The starting design was an antibody Fv modelled against the strands and adjoining loops of a DUF493 domain-containing protein from Chloroflexota. All structures and binding outcomes described here were predicted computationally, not measured.

Target sequence: MTEVDKSELRYPIVFPIKVIGLDEPDFEDFAVEIVRRHVPELLEENILSRLSSGEKYRSVSFQFIAESRAQVDELYAELTSHKRVLMIL

Starting design: VH: QVQLVQSGAEVKKPGASVKVSCKASGYPFLLYDMHWVRQAPGQGLEWMGRIYPYEGETKYAPRLQDRVTMTRDTSTSTVYMELSSLRSEDTAVYYCARSRYFIDEVFLSIDYWGQGTTVTVSS VL: DVVMTQSPLSLPVTLGQPASISCKSSQSLVDEFGDSYLNWFQQRPGQSPRRLIYKASNRASGVPDRFSGSGSGTDFTLKISRVEAEDVGVYYCMQNLQLPFTFGQGTRLEIK

Structure prediction before any mutation:
Amino acid sequence: MTEVDKSELRYPIVFPIKVIGLDEPDFEDFAVEIVRRHVPELLEENILSRLSSGEKYRSVSFQFIAESRAQVDELYAELTSHKRVLMIL
Amino acid sequence: QVQLVQSGAEVKKPGASVKVSCKASGYPFLLYDMHWVRQAPGQGLEWMGRIYPYEGETKYAPRLQDRVTMTRDTSTSTVYMELSSLRSEDTAVYYCARSRYFIDEVFLSIDYWGQGTTVTVSS
Amino acid sequence: DVVMTQSPLSLPVTLGQPASISCKSSQSLVDEFGDSYLNWFQQRPGQSPRRLIYKASNRASGVPDRFSGSGSGTDFTLKISRVEAEDVGVYYCMQNLQLPFTFGQGTRLEIK
């Protein structure tokens, strides 16, 4: 997401998020489970998982319709509370 | 259940324009691309372009970019394709077709198609 | 533009026998992760196209397992292990690695 003036955002909005961690067997399921707690209507087809070119990191991309800033803030707070989440983009 | 329902058949004269609609339902409309593909009688498929409905951003086939315009109405989950300066070779069935969309990712495959709209251009 | 070339263009097949359709691209369809951006669609008479295969070898939901895709890079094959009457139609390959998306000419499968 580009750096747009947040005071101008009007929900609902399409919200892209990319969750990055080490490529462990269950990392994708781990990330998906967290996001589904905040976006229960998340469809599997709106999830895209990719390995890095070095095959060390896994990037799990989500796109969903965010209903409020509180929803987005709560999702970020939970994701960042886990050390397995190395980066959120 | 995903549905893409297109507007009805059109008969046009050379030099006119046509605007075809595609109403989407059964999925989160703003999370997906919409493509337009046409098929002349007895011929193969030609990709015309795509629109991302959330932002309205478009990409068109170079052959058609001077004559095609794609728009959308997010309140009705509808995409439109307008083709201007019609010629007889524009006679075809026009399909809308969706694909998944992720920002900054490669283009994903078309997975669902509308029923098609026959456009006939004759003098 | 990436040119997609199918062969054969016409394919008469006896019911219950296998069928094979080739698609060749003018340039590699492989991305940096090894995925091939090649798709197969089926168009039955009078109907809209239907996706069969994506990323060269992945069957779309609801597609019978008698359909399979293979290949990588520039050479791709669609196989039907045992042709059924409902398989009559035109089959198209399409690349989605870059815009414009481009299709093969189509292969018309008929029961002889």

Numbering is sequential along each chain, and antibody residues are marked heavy or light. Heavy CDR3 lay across the strands, with heavy F102 against target L48 and its neighbours. Heavy R98 formed a salt bridge with target E45, heavy E105 with target K18 and R50, and light D31 with target R50. Heavy L31 and Y54 rested on target V14.

Trial 1 made the swaps heavy Y52I/F102Y. The tyrosine had grazed target V14 and Q63, while the phenylalanine had nestled against target N46, I47, L48, S61, F62 and Q63. Predicted binding was greatly reduced, and the antibody could not be placed reliably. An added hydroxyl may have suited that snug site poorly, but either swap could have been responsible.

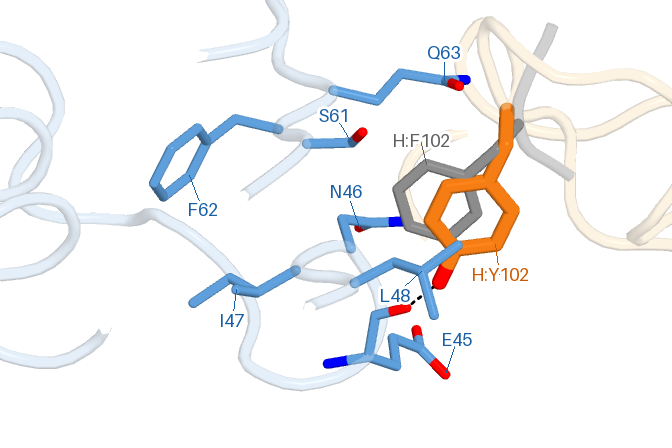
Heavy F102Y beside target E45 to L48 and S61 to Q63, with the old side chain gray, the new one orange and target residues blue. Here and below, any dashes link polar atoms that lie close in one sampled model; the text follows the consensus of the predictions, so the two can differ.

Trial 2, heavy F102D, put aspartate in place of the same ring lying against target L48 and F62. This was predicted to impair binding severely. No dependable pose emerged; a short, charged side chain probably could not cover the nonpolar surface and would be costly to strip of water.

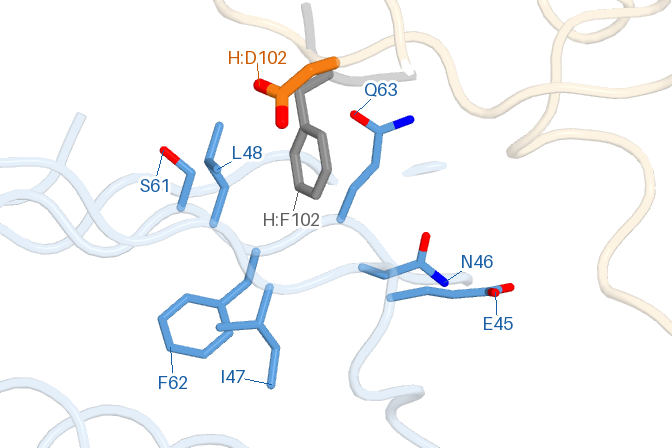
Heavy F102D with target I47, L48, F62 and their neighbours.

Trial 3 combined heavy L30K/F102S, replacing a CDR1 leucine that brushed target V14 along with the ring on the strands. Predicted binding fell far below the incumbent's, and the complex was left uncertain. Serine offers little packing surface, a plausible cause, though the lysine's share could not be separated.

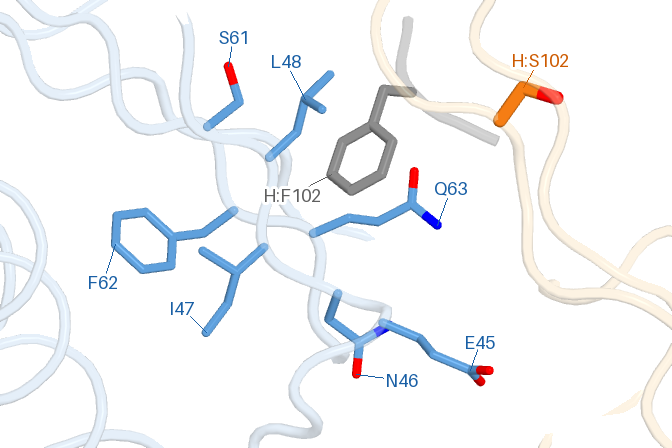
Heavy F102S against target E45 to L48 and S61 to Q63.

In trial 4, heavy Y52N/R98G changed the tyrosine near target V14 and Q63 and the arginine paired with target E45. The result was a large reduction in predicted binding, without a trustworthy pose. Glycine cannot form the salt bridge and may have loosened the base of CDR3, although losing the tyrosine could also have mattered.

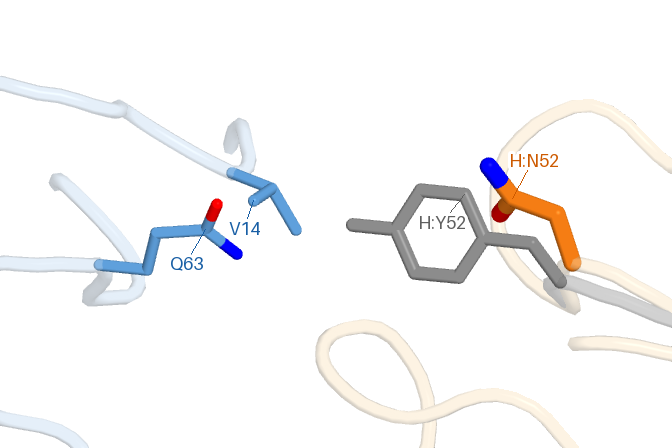
Heavy Y52N near target V14 and Q63, laid onto the earlier design's pose.

Trial 5 was heavy P28I, at a CDR1 proline that had rested on target L43. Predicted binding was improved, and the variant became the incumbent. The isoleucine lay against target I65 and heavy L30 settled onto target V14, while light Y37 lost its hydrogen bond to target R50. A larger nonpolar side chain, free of proline's backbone constraint, probably fitted the loop better to this hydrophobic patch.

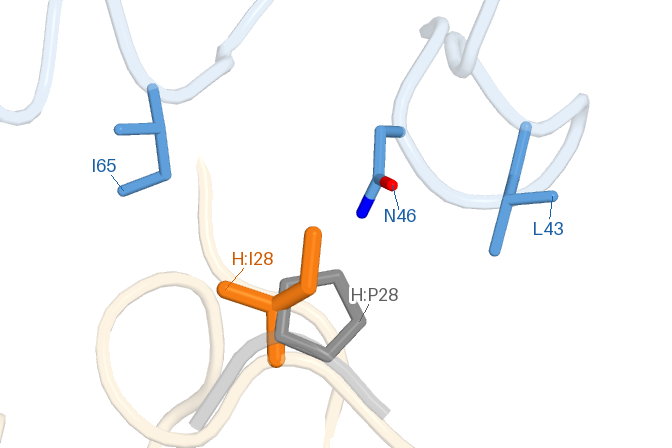
Heavy P28I with target L43, N46 and I65.

Trial 6, heavy E105D, shortened a CDR3 glutamate that bridged target K18 and R50, leaned on target L48 and hydrogen-bonded to target S61. The swap was predicted to impair binding sharply, and no reliable placement was found. Since the charge was retained, the likely problem was reach: aspartate holds its carboxylate one carbon closer to the backbone.

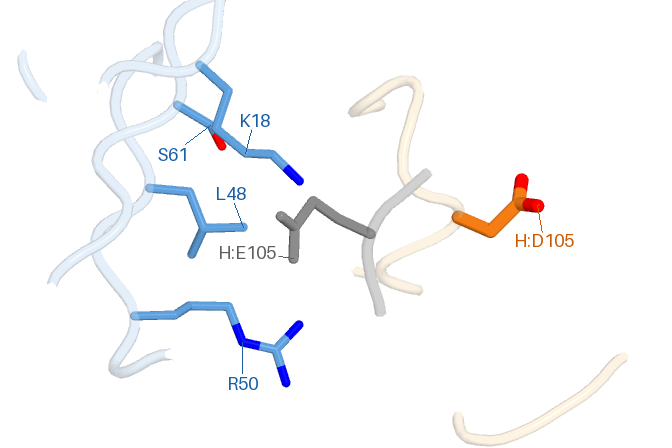
Heavy E105D among target K18, L48, R50 and S61.

Trial 7 introduced light D31G, at the CDR1 aspartate paired with target R50. Predicted binding was much reduced. Glycine made no lasting contact, and heavy L30 also came away from target V14. Loss of the salt bridge was the simplest explanation, perhaps compounded by a more flexible loop.

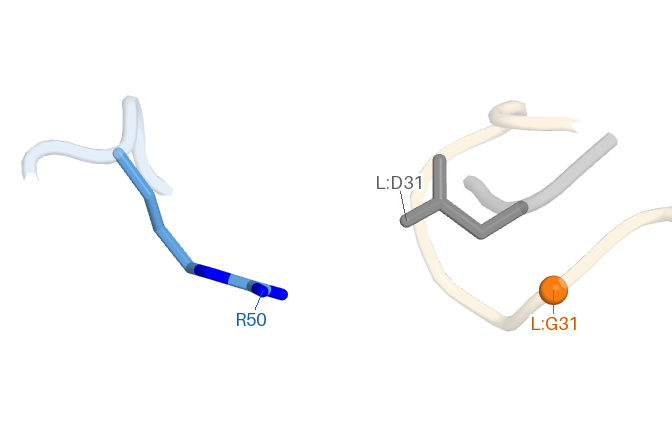
Light D31G beside target R50.

Trial 8 tested heavy Y54R in CDR2, where the tyrosine had covered target I13 and V14 and hydrogen-bonded to the latter's backbone. A steep reduction in predicted binding followed, with the antibody's position unresolved. Flexible, charged arginine was presumably a poor substitute for a ring that offered both nonpolar surface and a well-placed hydroxyl.

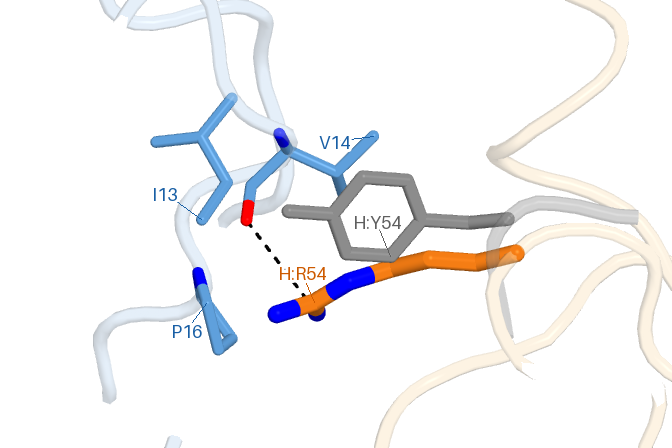
Heavy Y54R with target I13, V14 and P16.

Trial 9, heavy Y32F, took the hydroxyl off a CDR1 tyrosine that lay against target E45 and hydrogen-bonded to target E45 and N46. This was predicted to improve binding, and it joined heavy P28I in the incumbent. The phenylalanine pressed against both residues, heavy L31 gained contact with target N46, and light F33 reached target E55. The old hydrogen bonds may have contributed too little to repay the cost of desolvating the hydroxyl.

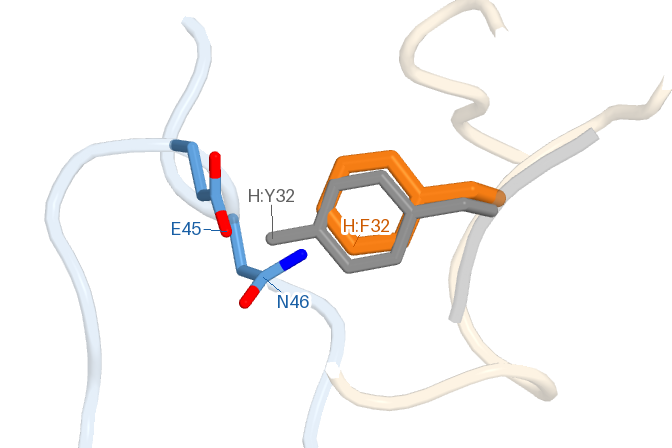
Heavy Y32F beside target E45 and N46.

Trial 10 paired heavy F32H/F102L, altering the ring on target E45 and N46 and the ring on the strands around target L48. Predicted binding was greatly reduced, and there was no credible pose to inspect. Leucine is hydrophobic but lacks a broad, flat face, while histidine is smaller and more polar than phenylalanine; either could have weakened the packing.

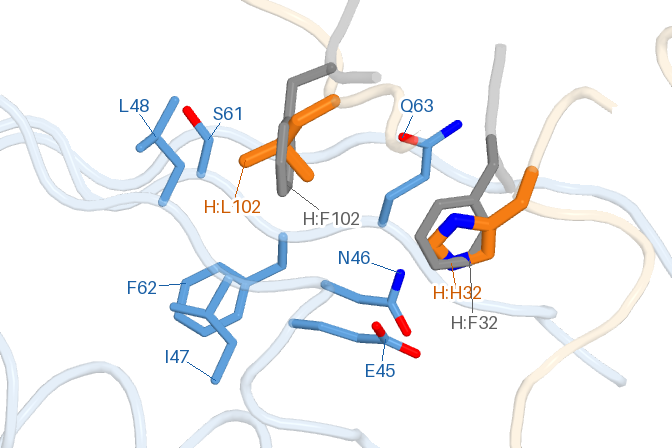
Heavy F32H/F102L with target E45 to L48 and S61 to Q63.

Trial 11 reversed a charge with light E32R, at a CDR1 position that had no persistent target contact. Predicted binding was reduced. The arginine only skimmed target S53, so direct contacts explained little. It may have weakened the negative environment that the loop offered target R50.

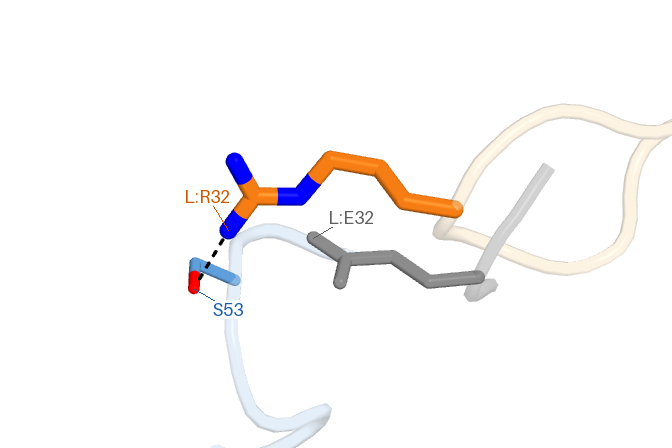
Light E32R near target S53.

Trial 12 made heavy F102Y alone, at the ring seated against target N46 to L48 and S61 to Q63. It was predicted to impair binding severely, and the docking was uncertain. With no accompanying swap, the hydroxyl was enough to cause the loss, suggesting that the site lacked either room or a partner for it.

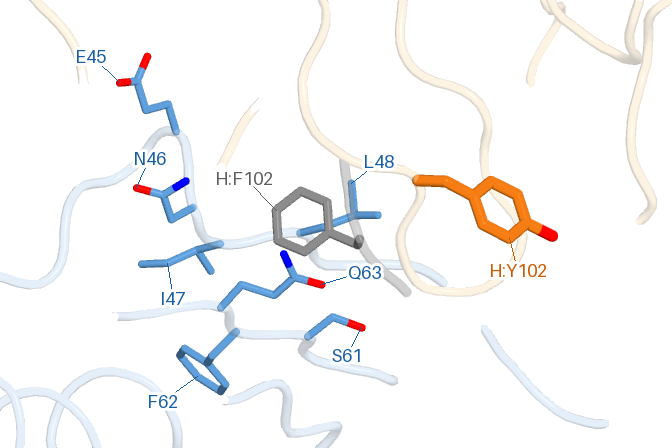
Heavy F102Y laid onto the earlier design's pose, near target N46, L48 and F62.

Trial 13 applied heavy F102D to the updated incumbent, in which the phenylalanine held its original strand contacts. Predicted binding was again far lower, with no settled arrangement. The heavy CDR1 swaps apparently could not compensate for putting a charge where the ring had been.

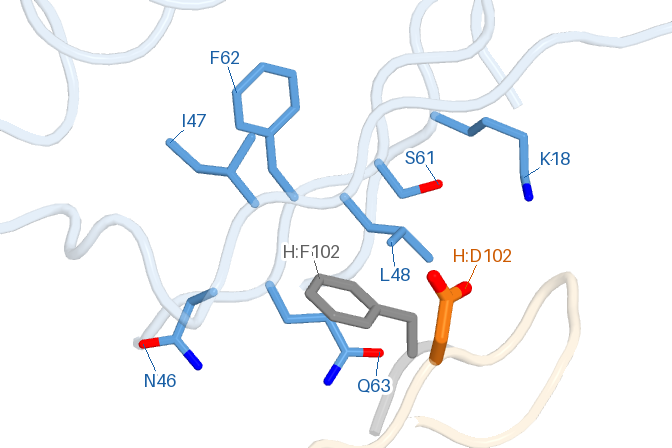
Heavy F102D laid onto the earlier design's pose, near target K18, L48 and F62.

Trial 14 brought in heavy F32N/R100P. The phenylalanine had covered target E45 and N46, and the CDR3 arginine had lain along target E45, hydrogen-bonding to its backbone and that of target I47. The pair was predicted to impair binding. Asparagine made only glancing contact, and proline stayed against target E45 without the hydrogen bonds. Heavy CDR1 gained contacts with target L43 and I65, but heavy L30, F102 and V106 lost theirs with target V14, F62 and R50, respectively. The losses probably outweighed the gains, though neither swap could be singled out.

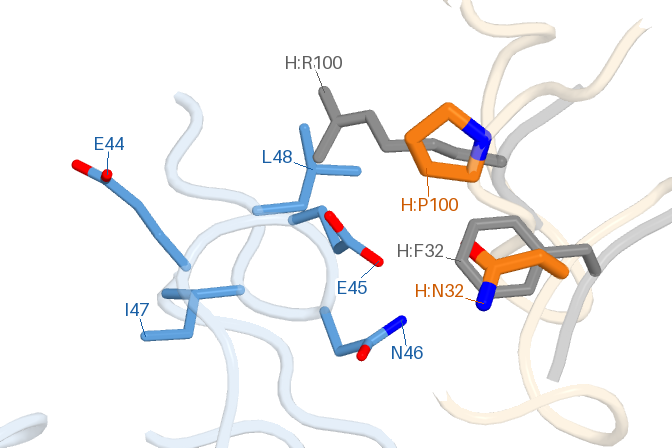
Heavy F32N/R100P along target E44 to L48.

Trial 15 was heavy Y101T, at a CDR3 residue whose backbone hydrogen-bonded to target Q63. Predicted binding was sharply reduced. That bond survived, but the one from the heavy I103 backbone to target Q63 disappeared, as did the contacts of heavy V106 with target R50 and light F33 with target E55. Heavy D111 also came near the similarly charged target E45. The tyrosine may therefore have supported the loop's shape.

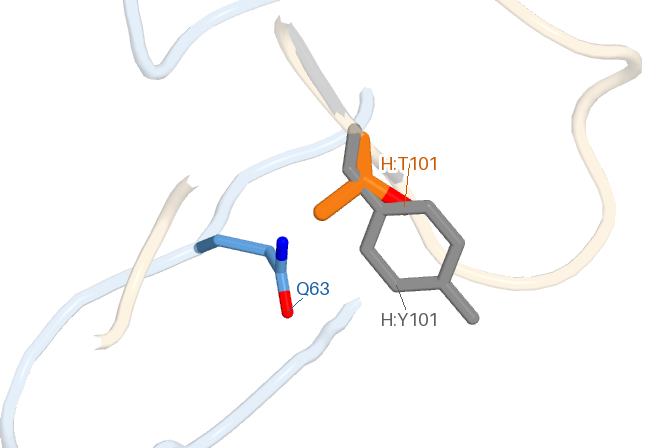
Heavy Y101T beside target Q63.

Trial 16, heavy Y54I, exchanged the tyrosine on target I13 and V14 for a branched nonpolar residue. Predicted binding dropped far below the incumbent's, and no convincing complex was obtained. Isoleucine's side chain cannot hydrogen-bond to the target V14 backbone, and hydrophobicity alone seemed insufficient here.

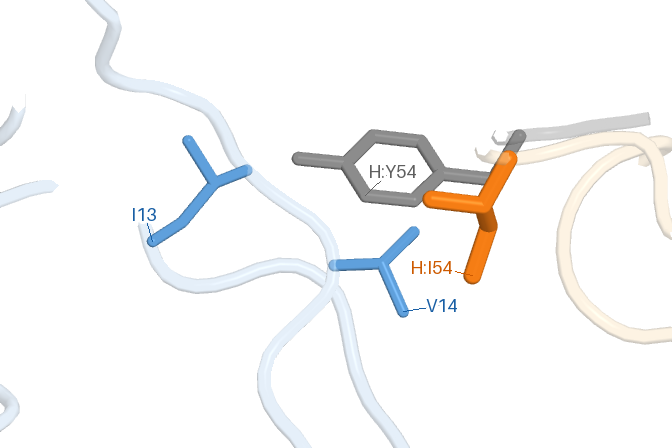
Heavy Y54I laid onto the earlier design's pose, with target I13 and V14.

Trial 17 combined heavy E55K/I103E. The CDR2 glutamate had made no stable contact, while the CDR3 isoleucine had touched target P16 and bonded through its backbone to target Q63. Predicted binding was improved, and both swaps were kept. The lysine likewise found no regular partner, the new glutamate preserved both of isoleucine's interactions, and heavy Y101 now rested against target Q63. A small loop adjustment or a better charge distribution may have helped, but the contacts did not show which swap mattered.

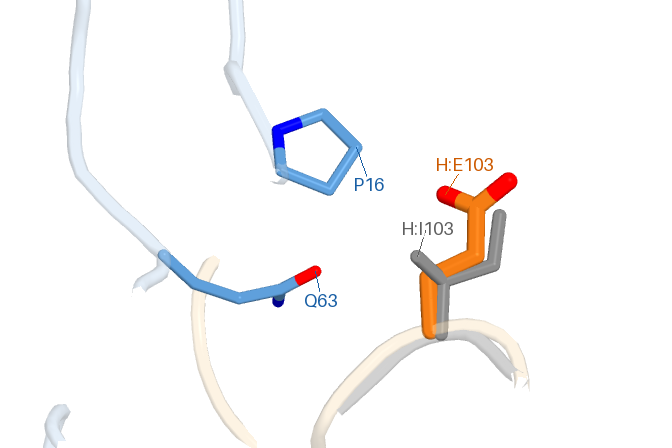
Heavy I103E with target P16 and Q63.

The best design overall carried heavy P28I/Y32F/E55K/I103E and the original light chain. Its predicted binding was greatly improved over the start, and its interface was modelled with confidence.

Final design: VH: QVQLVQSGAEVKKPGASVKVSCKASGYIFLLFDMHWVRQAPGQGLEWMGRIYPYKGETKYAPRLQDRVTMTRDTSTSTVYMELSSLRSEDTAVYYCARSRYFEDEVFLSIDYWGQGTTVTVSS VL: DVVMTQSPLSLPVTLGQPASISCKSSQSLVDEFGDSYLNWFQQRPGQSPRRLIYKASNRASGVPDRFSGSGSGTDFTLKISRVEAEDVGVYYCMQNLQLPFTFGQGTRLEIK

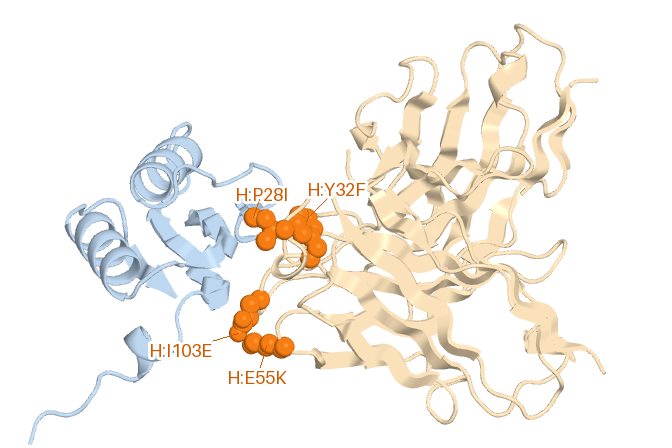
The whole final complex, with the target pale blue, the binder pale orange and side chains that differ from the start as orange spheres.

Against this target, the predictions favored phenylalanine at heavy 102, lying across target N46 to L48, S61 and F62. Tyrosine and aspartate each fared badly there, as did serine and leucine in paired swaps. Around it, they favored nonpolar packing from heavy I28 on target I65 and heavy F32 on target E45 and N46. Tyrosine was preferred at heavy 54, for its ring and hydrogen bond at target V14, and at heavy 101, probably to hold the CDR3 backbone against target Q63. Heavy 55 and 103 accepted lysine and glutamate together.

The predictions also favored acidic partners for target K18 and R50: a full-length glutamate at heavy 105 and an aspartate at light 31, joined at target R50 by light D35 in the final model. Heavy R98 and R100 were best retained near target E45, although that evidence came only from paired swaps. The changes to avoid were shortening or removing those acids, adding positive charge at light 32, and trading the interface's aromatic rings for smaller or charged side chains.